# Changing an antibody Fv against SdhE

The target is FAD assembly factor SdhE from Hyphomicrobiales: MPETQRSSADLDPRRRRVLFRCWHRGMREVDIIMGSFADAHIADLDETELDDLEALMELPDRDIFAWFVDERPVPANLDTALFRKMKIFHTHDRPIHS

The starting Fv has heavy (HC) and light (LC) chains, each numbered sequentially: VH: EVQLVESGGGLIQPGGSLRLSCAASGLTSSLKVVSWVRQAPGKGLEWVSVIILDSITYYADSVKGRFTISRDNSKNTLYLQMNSLRAEDTAVYYCARRYYGLSSWGQGTLVTVSS VL: DIQMTQSPSSLSASVGDRVTITCQASQDISDNLNWYQQKPGKAPKLLIYDATSLETGVPSRFSGSGSGTDFTFTISSLQPEDIATYYCQQSKDYPLTFGQGTRLEIK

Predicted complex (target, then binder):
């Protein structure tokens, strides 16, 4: 199972919960997508971005994956600054791979 | 911090329609993910439907094609439109906010489907 | 669909007893398991989320453990106000599914 590569010691309780959940989805591909993004960005997401990430975490992993890899168009209300930041993190600057 | 109040329950004949409402108050800006959950008299809990934000929806197989969840943000209200009602739909219907579990629940509204 | 099997279906215990309820998922759900308390005539109340995390305001005598398919809910020292039905619920996939419930009575 993929796991976090960062300490949570500098994080407030909310950000620790989000980081934990991003790595503990239960689908390897989505754990990597959300977890590695959270490792890099959890400390500097603003309140709106945290709200959007928490909402995204309540969606089915298969739908998140399909939207993320463009197998289906992302719904307009999920096409948020957070979701776009996550896609940029994985498609241009840090491609998703093992 | 978010209060939820269900309404619209009542007695209806099989094949009829009913619309339930879930009025939200308090910290409603945090109300991103809301489910309907039902409980038949003397039975356990059954998840029915969810709306995420204002457009992404999922349904239990037992209600697909008959029930529609929706949201009116101008009124801070969620709806469950129930069509083609059956005796098996008899239950108390709760709306519940999903935030690290179903963290806030309304008091429920009773729907009885009986001839 | 992910089935949740809860055990026992009912149980009686004395004030001060340690109470244990188990929940088994039909497939691996990682840590995506919640526990609820429901008192007669009331809505359910979330006690534990993500298998082990206590919801705000929930007394520390309540705890949860497990991951994967096997989960345990514990009341370390039963109190009179804990008479209720307890439900587990998986949050891994839709449809969300609950265990059948455990009715807890005080002797």
């Amino acid at each position: 199972m993929p796991e976090t590569q960062r300490s949570s010691a500098d994080l407030d309780p909310r950000r620790r919960r989000v980081l934990f959940r991003c790595w503990h989805r239960g689908m390897r591909e989505v754990d990597i997508i959300m977890g590695s993004f959270a490792d890099a960005h959890i400390a500097d997401l603003d309140e709106t971005e945290l709200d959007d990430l928490e909402a995204l975490m309540e969606l089915p992993d298969r739908d998140i994956f399909a939207w993320f890899v463009d197998e289906r168009p992302v719904p307009a209300n999920l096409d948020t600054a957070l979701f776009r930041k996550m896609k940029i993190f994985h498609t241009h600057d840090r491609p998703i791979h093992s | 911090e978010v209060q939820l109040v269900e309404s619209g329950g009542g007695l209806i004949q099989p094949g009829g329609s009913l619309r339930l409402s879930c009025a939200a108050s308090g910290l409603t800006s945090s109300l991103k993910v809301v489910s309907w959950v039902r409980q038949a008299p003397g039975k356990g809990l059954e998840w029915v439907s969810v709306i995420i934000l204002d457009s992404i929806t999922y349904y239990a197989d037992s209600v697909k094609g008959r029930f529609t969840i929706s949201r009116d943000n101008s009124k801070n209200t969620l709806y469950l439109q129930m069509n083609s009602l059956r005796a098996e739909d008899t239950a108390v219907y709760y709306c519940a906010r999903r935030y690290y579990g179903l963290s806030s629940w309304g008091q429920g509204t009773l729907v009885t489907v009986s001839s | 669909d992910i089935q949740m099997t809860q055990s026992p279906s009912s149980l009686s215990a004395s004030v001060g007893d340690r109470v244990t309820i188990t929940c088994q998922a039909s497939q691996d759900i990682s840590d995506n398991l919640n526990w609820y308390q429901q008192k007669p005539g009331k809505a359910p109340k979330l006690l534990i989320y993500d298998a082990t995390s206590l919801e705000t305001g929930v007394p520390s005598r309540f705890s949860g453990s497990g991951s994967g398919t096997d989960f345990t809910f514990t009341i370390s020292s039963l109190q009179p106000e804990d008479i209720a039905t307890y439900y587990c619920q998986q949050s891994k996939d839709y449809p969300l599914t609950f265990g059948q419930g455990t009715r807890l009575e005080i002797k």

All structures and binding outcomes here are computed, not measured.

## Trial 1: HC Tyr58 to Met

What happens when methionine replaces this CDR-H2 ring?

Predicted affinity is far lower. The tyrosine rests against target Pro60 and hydrogen-bonds to target Asp63, whereas the variant cannot be placed reliably. Methionine has neither a flat ring nor a hydroxyl, and either may be missed.

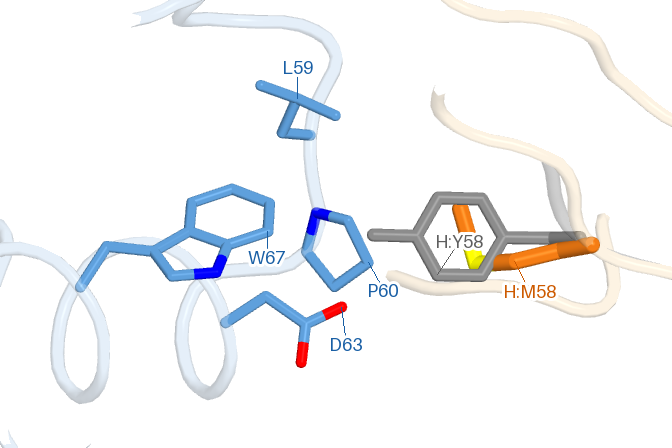
HC Tyr58 to Met is overlaid on the earlier pose near target Pro60 and Asp63, with the old side chain gray, the new orange and target residues blue. Each close-up shows one of several predicted models, with close polar atoms joined by dashes; the text counts only contacts that most of the models share.

## Trial 2: HC Ile56 to Gln

How does a polar side chain fare at this CDR-H2 position?

Predicted affinity is about the same, and Ile stays. Glutamine keeps isoleucine's contacts with target Leu59, Pro75 and Leu78 and adds Trp67, probably using its hydrocarbon stem. Elsewhere, LC Lys92 loses its salt bridge to target Asp61.

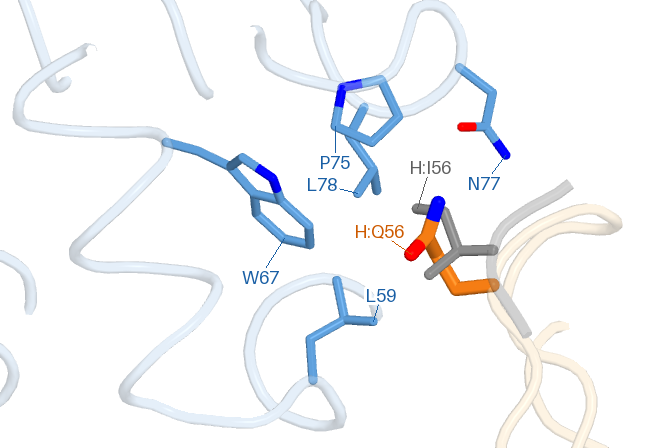
HC Ile56 to Gln is shown with target Leu59, Trp67, Pro75 and Leu78.

## Trial 3: HC Ile56 to Leu, HC Tyr100 to Gln, LC Tyr94 to Phe

What follows from replacing two tyrosines and shifting a branch?

The variant is a much poorer predicted binder, with no dependable pose. HC Tyr100 in CDR-H3 gives up a ring lying against target Arg17, Arg21, Glu54 and Met57. LC Tyr94 in CDR-L3 loses the hydroxyl that bonds to target Glu58's backbone. Neither effect is separable from that of the leucine.

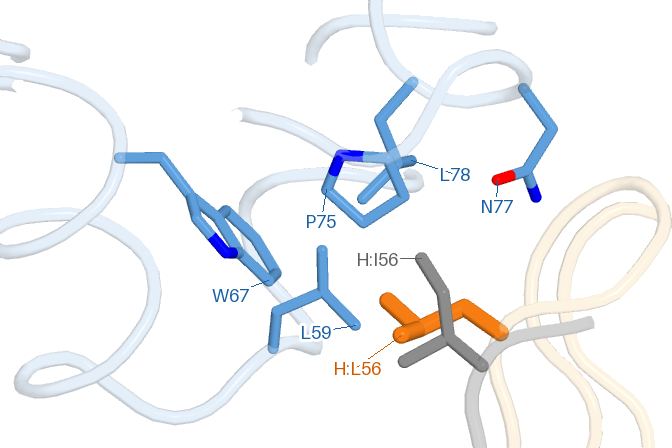
HC Ile56 to Leu is shown with target Leu59, Pro75 and Leu78.

## Trial 4: LC Ser30 to Ala

Does this CDR-L1 hydroxyl matter?

The change is computed to be unfavorable. Serine only grazes target His24 and Gly26, and alanine brushes both plus Arg25. These faint contacts do not explain the decline.

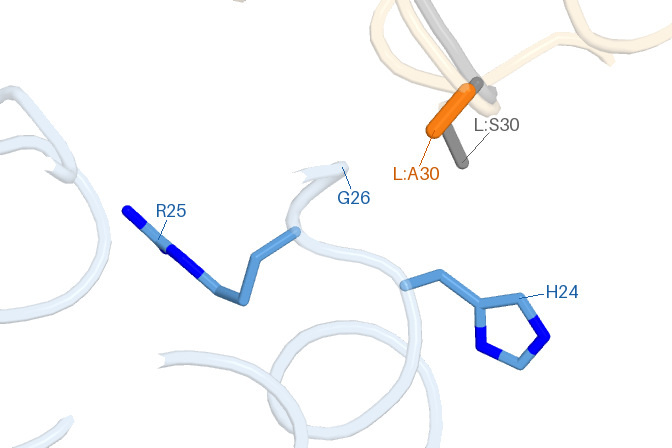
LC Ser30 to Ala is shown with target His24, Arg25 and Gly26.

## Trial 5: HC Asp54 to Gly, LC Asp50 to Phe, LC Tyr94 to Leu

What is the effect of exchanging two acids and a tyrosine?

This design is far less likely to bind, by the model, and its placement is uncertain. LC Asp50 in CDR-L2 forms a salt bridge with target Arg21 that phenylalanine cannot make. Leucine removes a ring from target Pro60, and glycine may loosen CDR-H2 near target Asn77. Any could contribute.

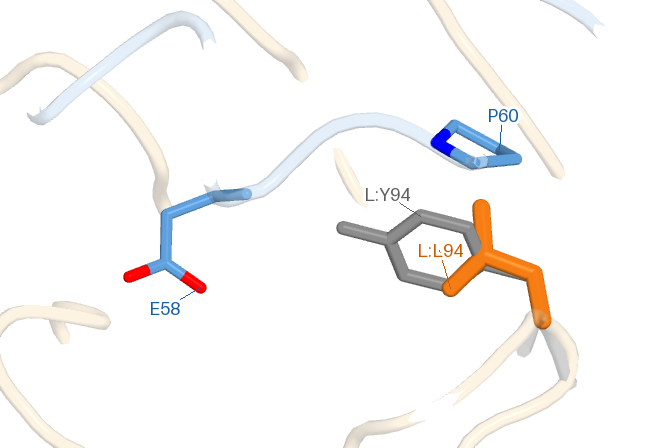
LC Tyr94 to Leu is overlaid on the earlier pose near target Glu58 and Pro60.

## Trial 6: HC Val33 to Ala

How does a smaller side chain do in CDR-H1?

It gives a better predicted binder, which becomes the best design so far. Alanine still touches target Glu58, as valine does, and neighboring HC Lys32 gains contact with target Ala55. Less bulk may let the loop settle closer to that helix.

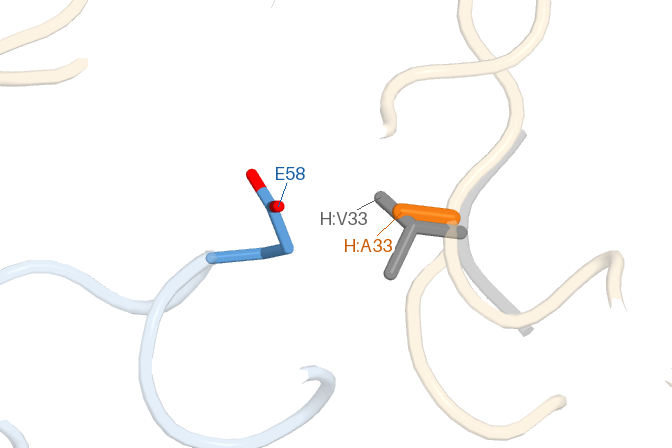
HC Val33 to Ala is shown with target Glu58.

## Trial 7: HC Ser55 to Leu

What does leucine do at this CDR-H2 position?

Predicted affinity is much lower. Serine hydrogen-bonds to target Asn77, while the leucine variant has no credible docking. The missing hydroxyl or the added bulk could be responsible.

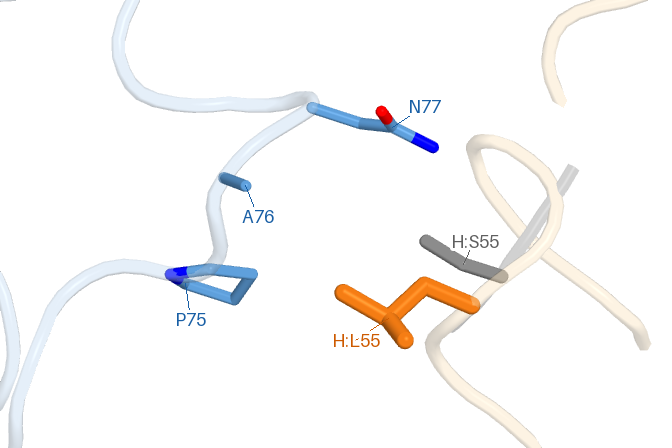
HC Ser55 to Leu is shown with target Pro75, Ala76 and Asn77.

## Trial 8: HC Ala33 to Glu, HC Tyr100 to Phe, LC Tyr94 to Phe

What comes of adding an acid and removing two hydroxyls?

The combination is computed to be strongly unfavorable. HC Glu33 sits near target Glu58, where like charges probably repel. Both rings stay against the target, but HC Phe100 loses the hydrogen bond to its Glu54, and LC Phe94 the one to its Glu58 backbone. No single cause is isolated.

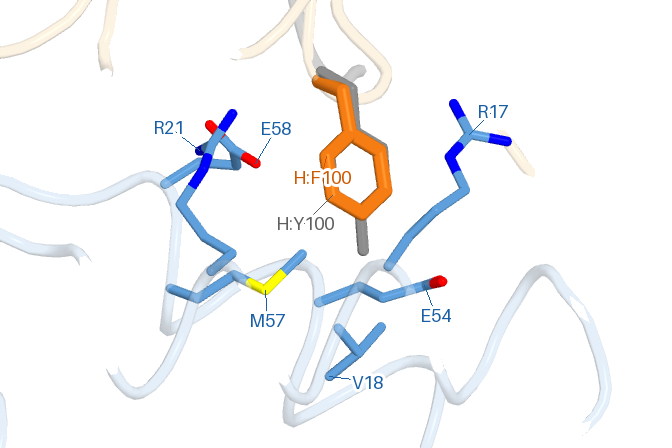
HC Tyr100 to Phe is shown with target Arg17, Val18, Arg21, Glu54 and Met57.

## Trial 9: HC Asp54 to Gln

How does a longer, neutral side chain compare here?

The variant is a far poorer predicted binder and cannot be positioned with confidence. Aspartate only skims target Asn77, so direct contacts do not account for this. It may instead support the shape of the CDR-H2 turn.

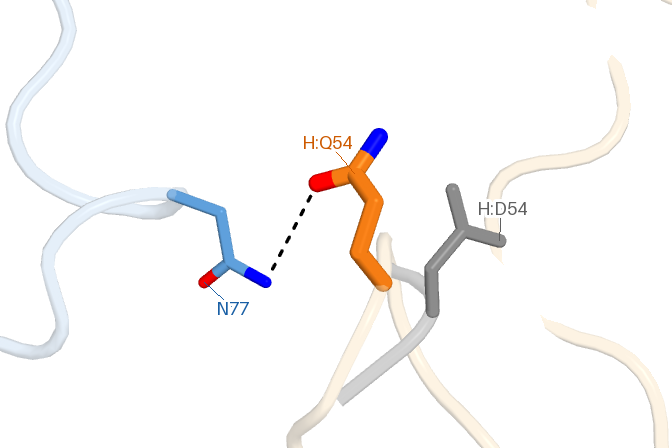
HC Asp54 to Gln is shown with target Asn77.

## Trial 10: HC Leu53 to Ile, HC Tyr58 to Thr, LC Asp93 to Pro

What happens with two beta-branched residues and a proline?

Binding is much less likely, by the model, and no clear pose emerges. HC Leu53 in CDR-H2 nestles against target Ala55, Asn77 and Leu78, a fit isoleucine could disturb. Proline constrains CDR-L3 near target Pro60. Losing HC Tyr58 is a plausible cause given trial 1, though it is not isolated here.

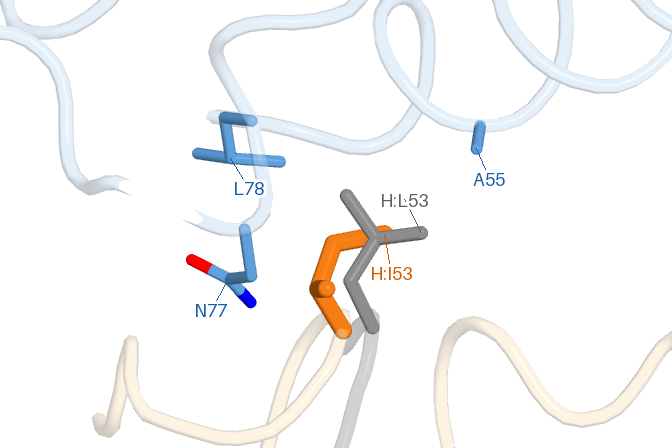
HC Leu53 to Ile is shown with target Ala55, Asn77 and Leu78.

## Trial 11: HC Lys32 to Ile, HC Ala33 to Arg, HC Ile52 to Met

How does moving a positive charge along CDR-H1 work alongside a CDR-H2 change?

Predicted affinity is far lower, with the binding geometry unresolved. The original residues touch target Ala55, Glu58 and Leu59, respectively. Arginine complements Glu58 in charge but may be too large where alanine suits, and the other changes could also matter.

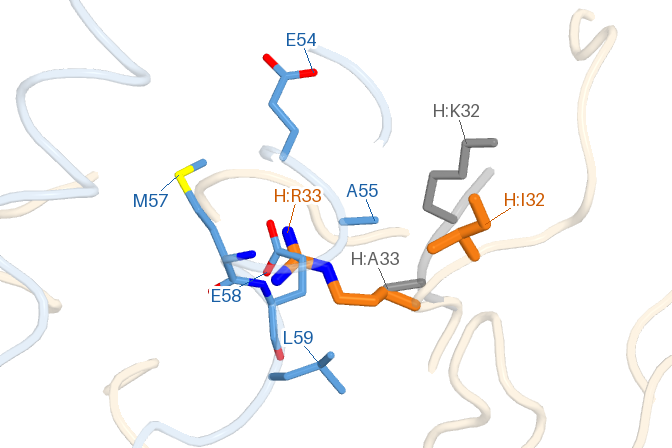
HC Lys32 to Ile and Ala33 to Arg are overlaid on the earlier pose near target Ala55 and Glu58.

## Trial 12: HC Tyr100 to Gln

What does this CDR-H3 change do alone?

It is computed to be highly unfavorable, leaving no trustworthy pose. Tyrosine spans target Arg17, Arg21 and Met57 while hydrogen-bonding to Glu54. Glutamine can also donate hydrogen bonds, but presumably lacks the reach and broad face to do both jobs.

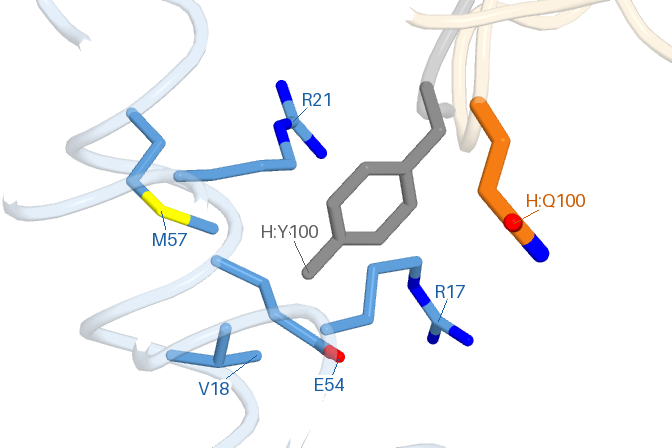
HC Tyr100 to Gln is shown with target Arg17, Arg21, Glu54 and Met57.

## Trial 13: HC Lys32 to Tyr, HC Ile52 to Phe, HC Tyr100 to Asn

What results from adding rings to CDR-H1 and CDR-H2 while removing one from CDR-H3?

The result is a much poorer predicted binder whose orientation is uncertain. The new rings might crowd target Ala55 and Leu59. Asparagine is even shorter than the glutamine of trial 12, so that change alone might suffice.

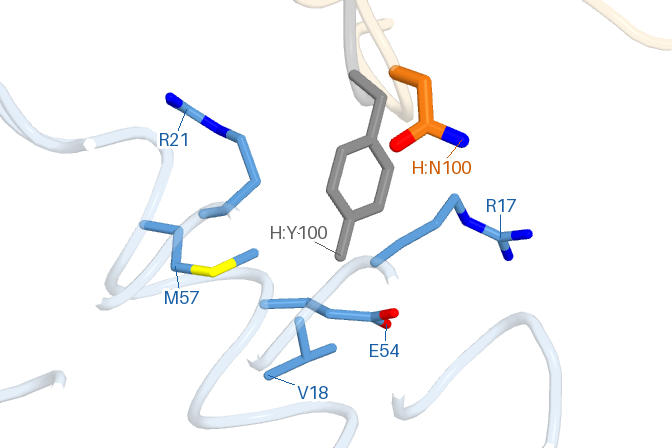
HC Tyr100 to Asn is overlaid on the earlier pose near target Arg17, Arg21, Glu54 and Met57.

## Trial 14: HC Leu53 to Gln, HC Asp54 to Ala, HC Tyr58 to Val

How does CDR-H2 respond to these together?

The design is far less likely to bind, by the model, which finds no convincing arrangement. Glutamine brings a polar group toward target Ala55 and Leu78, and valine cannot hydrogen-bond to target Asp63. Replacing HC Asp54 or Tyr58 alone is already costly, so the glutamine's share is unknown.

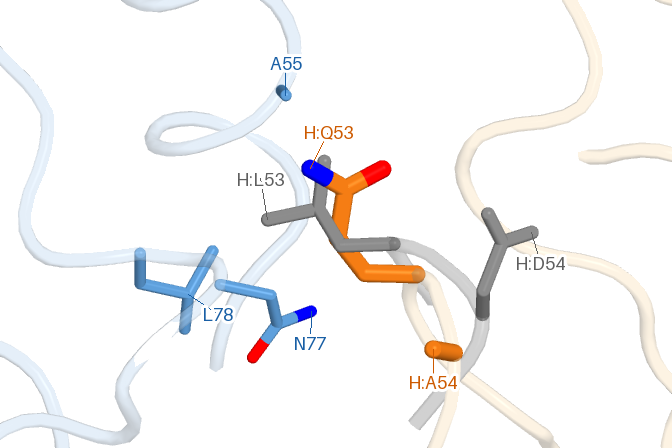
HC Leu53 to Gln and Asp54 to Ala are shown with target Ala55, Asn77 and Leu78.

## Trial 15: HC Tyr99 to His, LC Tyr94 to Phe, LC Leu96 to Ser

What do these changes in CDR-H3 and CDR-L3 do?

Predicted affinity is higher, and all three carry forward. HC His99 stays against target Glu54 and LC Phe94 against target Pro60, although each loses its tyrosine's hydrogen bond. LC position 96 has no lasting target contact either way. A like-charge approach between HC Arg98 and target Arg21 disappears, which may help, but no one change can be credited.

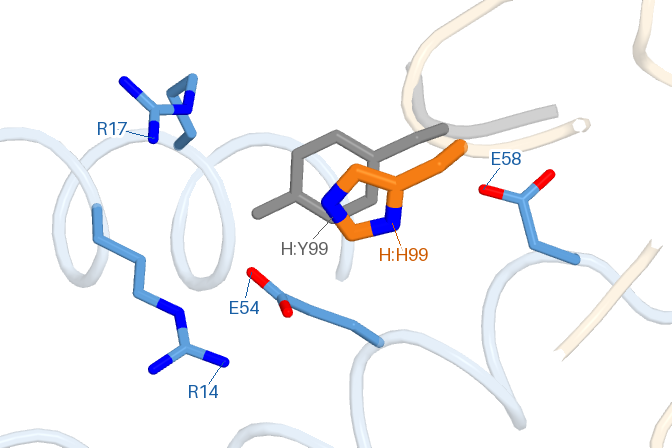
HC Tyr99 to His is shown with target Arg17, Glu54 and Glu58.

## Trial 16: HC Ile52 to Leu, HC Leu53 to Met, LC Asp50 to Leu

How do three aliphatic replacements fare?

They are computed to be very unfavorable, and the complex has no reliable pose. The HC changes reshape side chains facing target Glu58, Leu59 and Leu78. As in trial 5, the salt bridge to target Arg21 becomes impossible, a suspect that neither trial isolates.

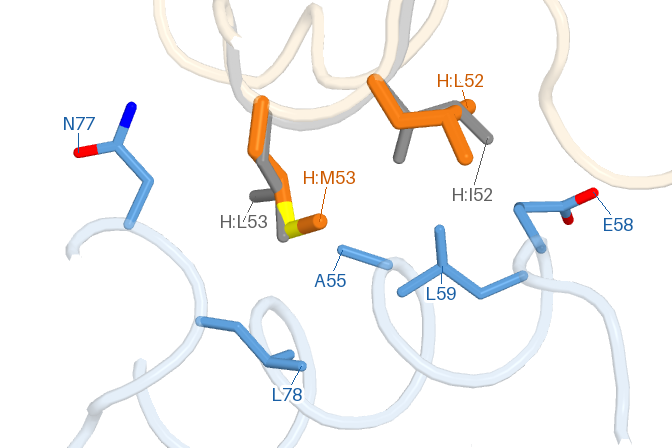
HC Leu53 to Met and Ile52 to Leu are overlaid on the earlier pose near target Ala55, Leu59 and Leu78.

## Trial 17: HC Ser55 to Thr, HC Ile56 to Asp, LC Ser30 to Tyr

What happens with a more polar CDR-H2 and a ring in CDR-L1?

Predicted affinity is much lower. HC Thr55 and Asp56 both hydrogen-bond to target Asn77, but Asp56 loses isoleucine's contacts with target Trp67 and Pro75. LC Tyr30 bonds to the backbone of target Gly26, whereas serine in the best design so far bonds to that of His24. A short, charged group on a hydrophobic patch may outweigh the new bonds, though it is not tested alone.

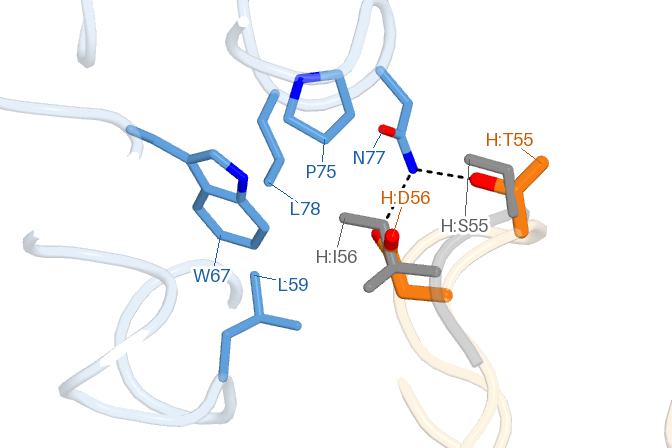
HC Ile56 to Asp and Ser55 to Thr are shown with target Leu59, Trp67, Pro75 and Asn77.

## Trial 18: HC Leu53 to Phe, HC Arg98 to Asn, LC Lys92 to Ile

What follows from adding a ring and removing two positive charges?

This is a better predicted binder, and all three changes are kept. HC Phe53 retains leucine's contacts and extends to target Asp52, Leu56 and Leu59, while HC Lys32 gains a salt bridge to target Asp52. HC Asn98 and LC Ile92 give up salt bridges to target Glu58 and Asp61, respectively. Broader packing may more than repay those losses, but the contributions cannot be separated.

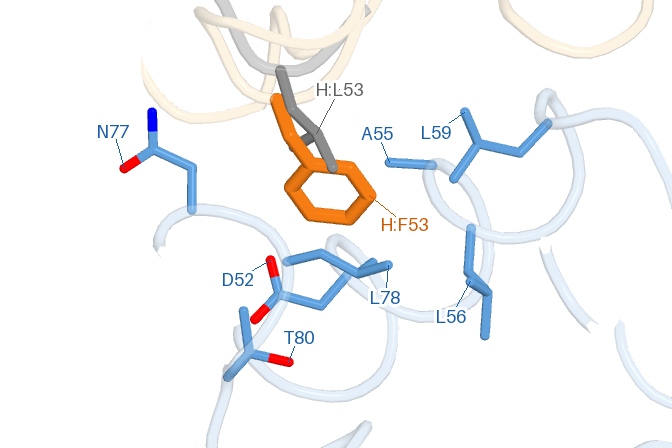
HC Leu53 to Phe is shown with target Asp52, Ala55, Leu56, Leu59, Asn77 and Leu78.

## The resulting design

The overall best combines the changes from trials 6, 15 and 18: VH: EVQLVESGGGLIQPGGSLRLSCAASGLTSSLKAVSWVRQAPGKGLEWVSVIIFDSITYYADSVKGRFTISRDNSKNTLYLQMNSLRAEDTAVYYCARNHYGLSSWGQGTLVTVSS VL: DIQMTQSPSSLSASVGDRVTITCQASQDISDNLNWYQQKPGKAPKLLIYDATSLETGVPSRFSGSGSGTDFTFTISSLQPEDIATYYCQQSIDFPSTFGQGTRLEIK

It is a far better predicted binder than the starting Fv, and its interface is modelled with confidence.

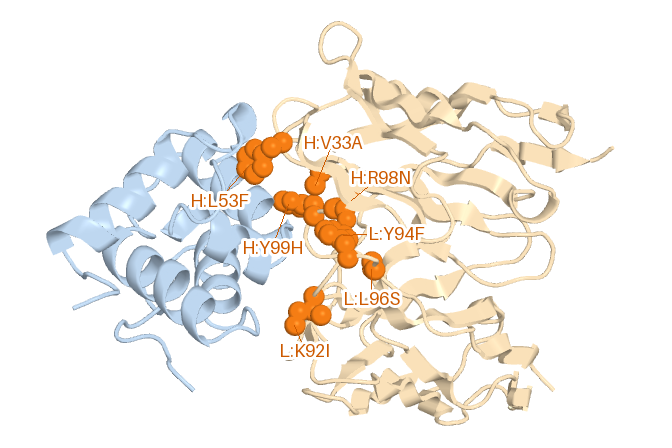
The final complex shows the target in pale blue, the binder in pale orange and side chains differing from the start as orange spheres.

## What SdhE wants from a binder

The predictions favor tyrosine at HC 100, against target Arg17, Arg21 and Glu54, and at HC 58, against target Pro60 and Asp63. They also favor small Ala at HC 33 beside target Glu58, Ser at HC 55 beside target Asn77, and Asp at HC 54 despite its slight contact. Ser is preferred to Ala at LC 30.

HC Ile52, Phe53 and Ile56 cover the target's hydrophobic surface around Leu59 and Leu78, with Gln tolerated at HC 56. LC Phe94 covers target Pro60. HC Lys32, LC Asp50 and LC Asp93 pair with target Asp52, Arg21 and Arg62, respectively. Apart from HC 56, support for these choices comes from contacts and combined changes.

The predictions argue against non-aromatic replacements for the two key tyrosines and against bulk at HC 55. More tentatively, they discourage charged residues at HC 33, an acid at HC 56 and hydrophobic residues at LC 50. Overall, they appear to favor close-fitting shape over simply adding hydrogen bonds or salt bridges.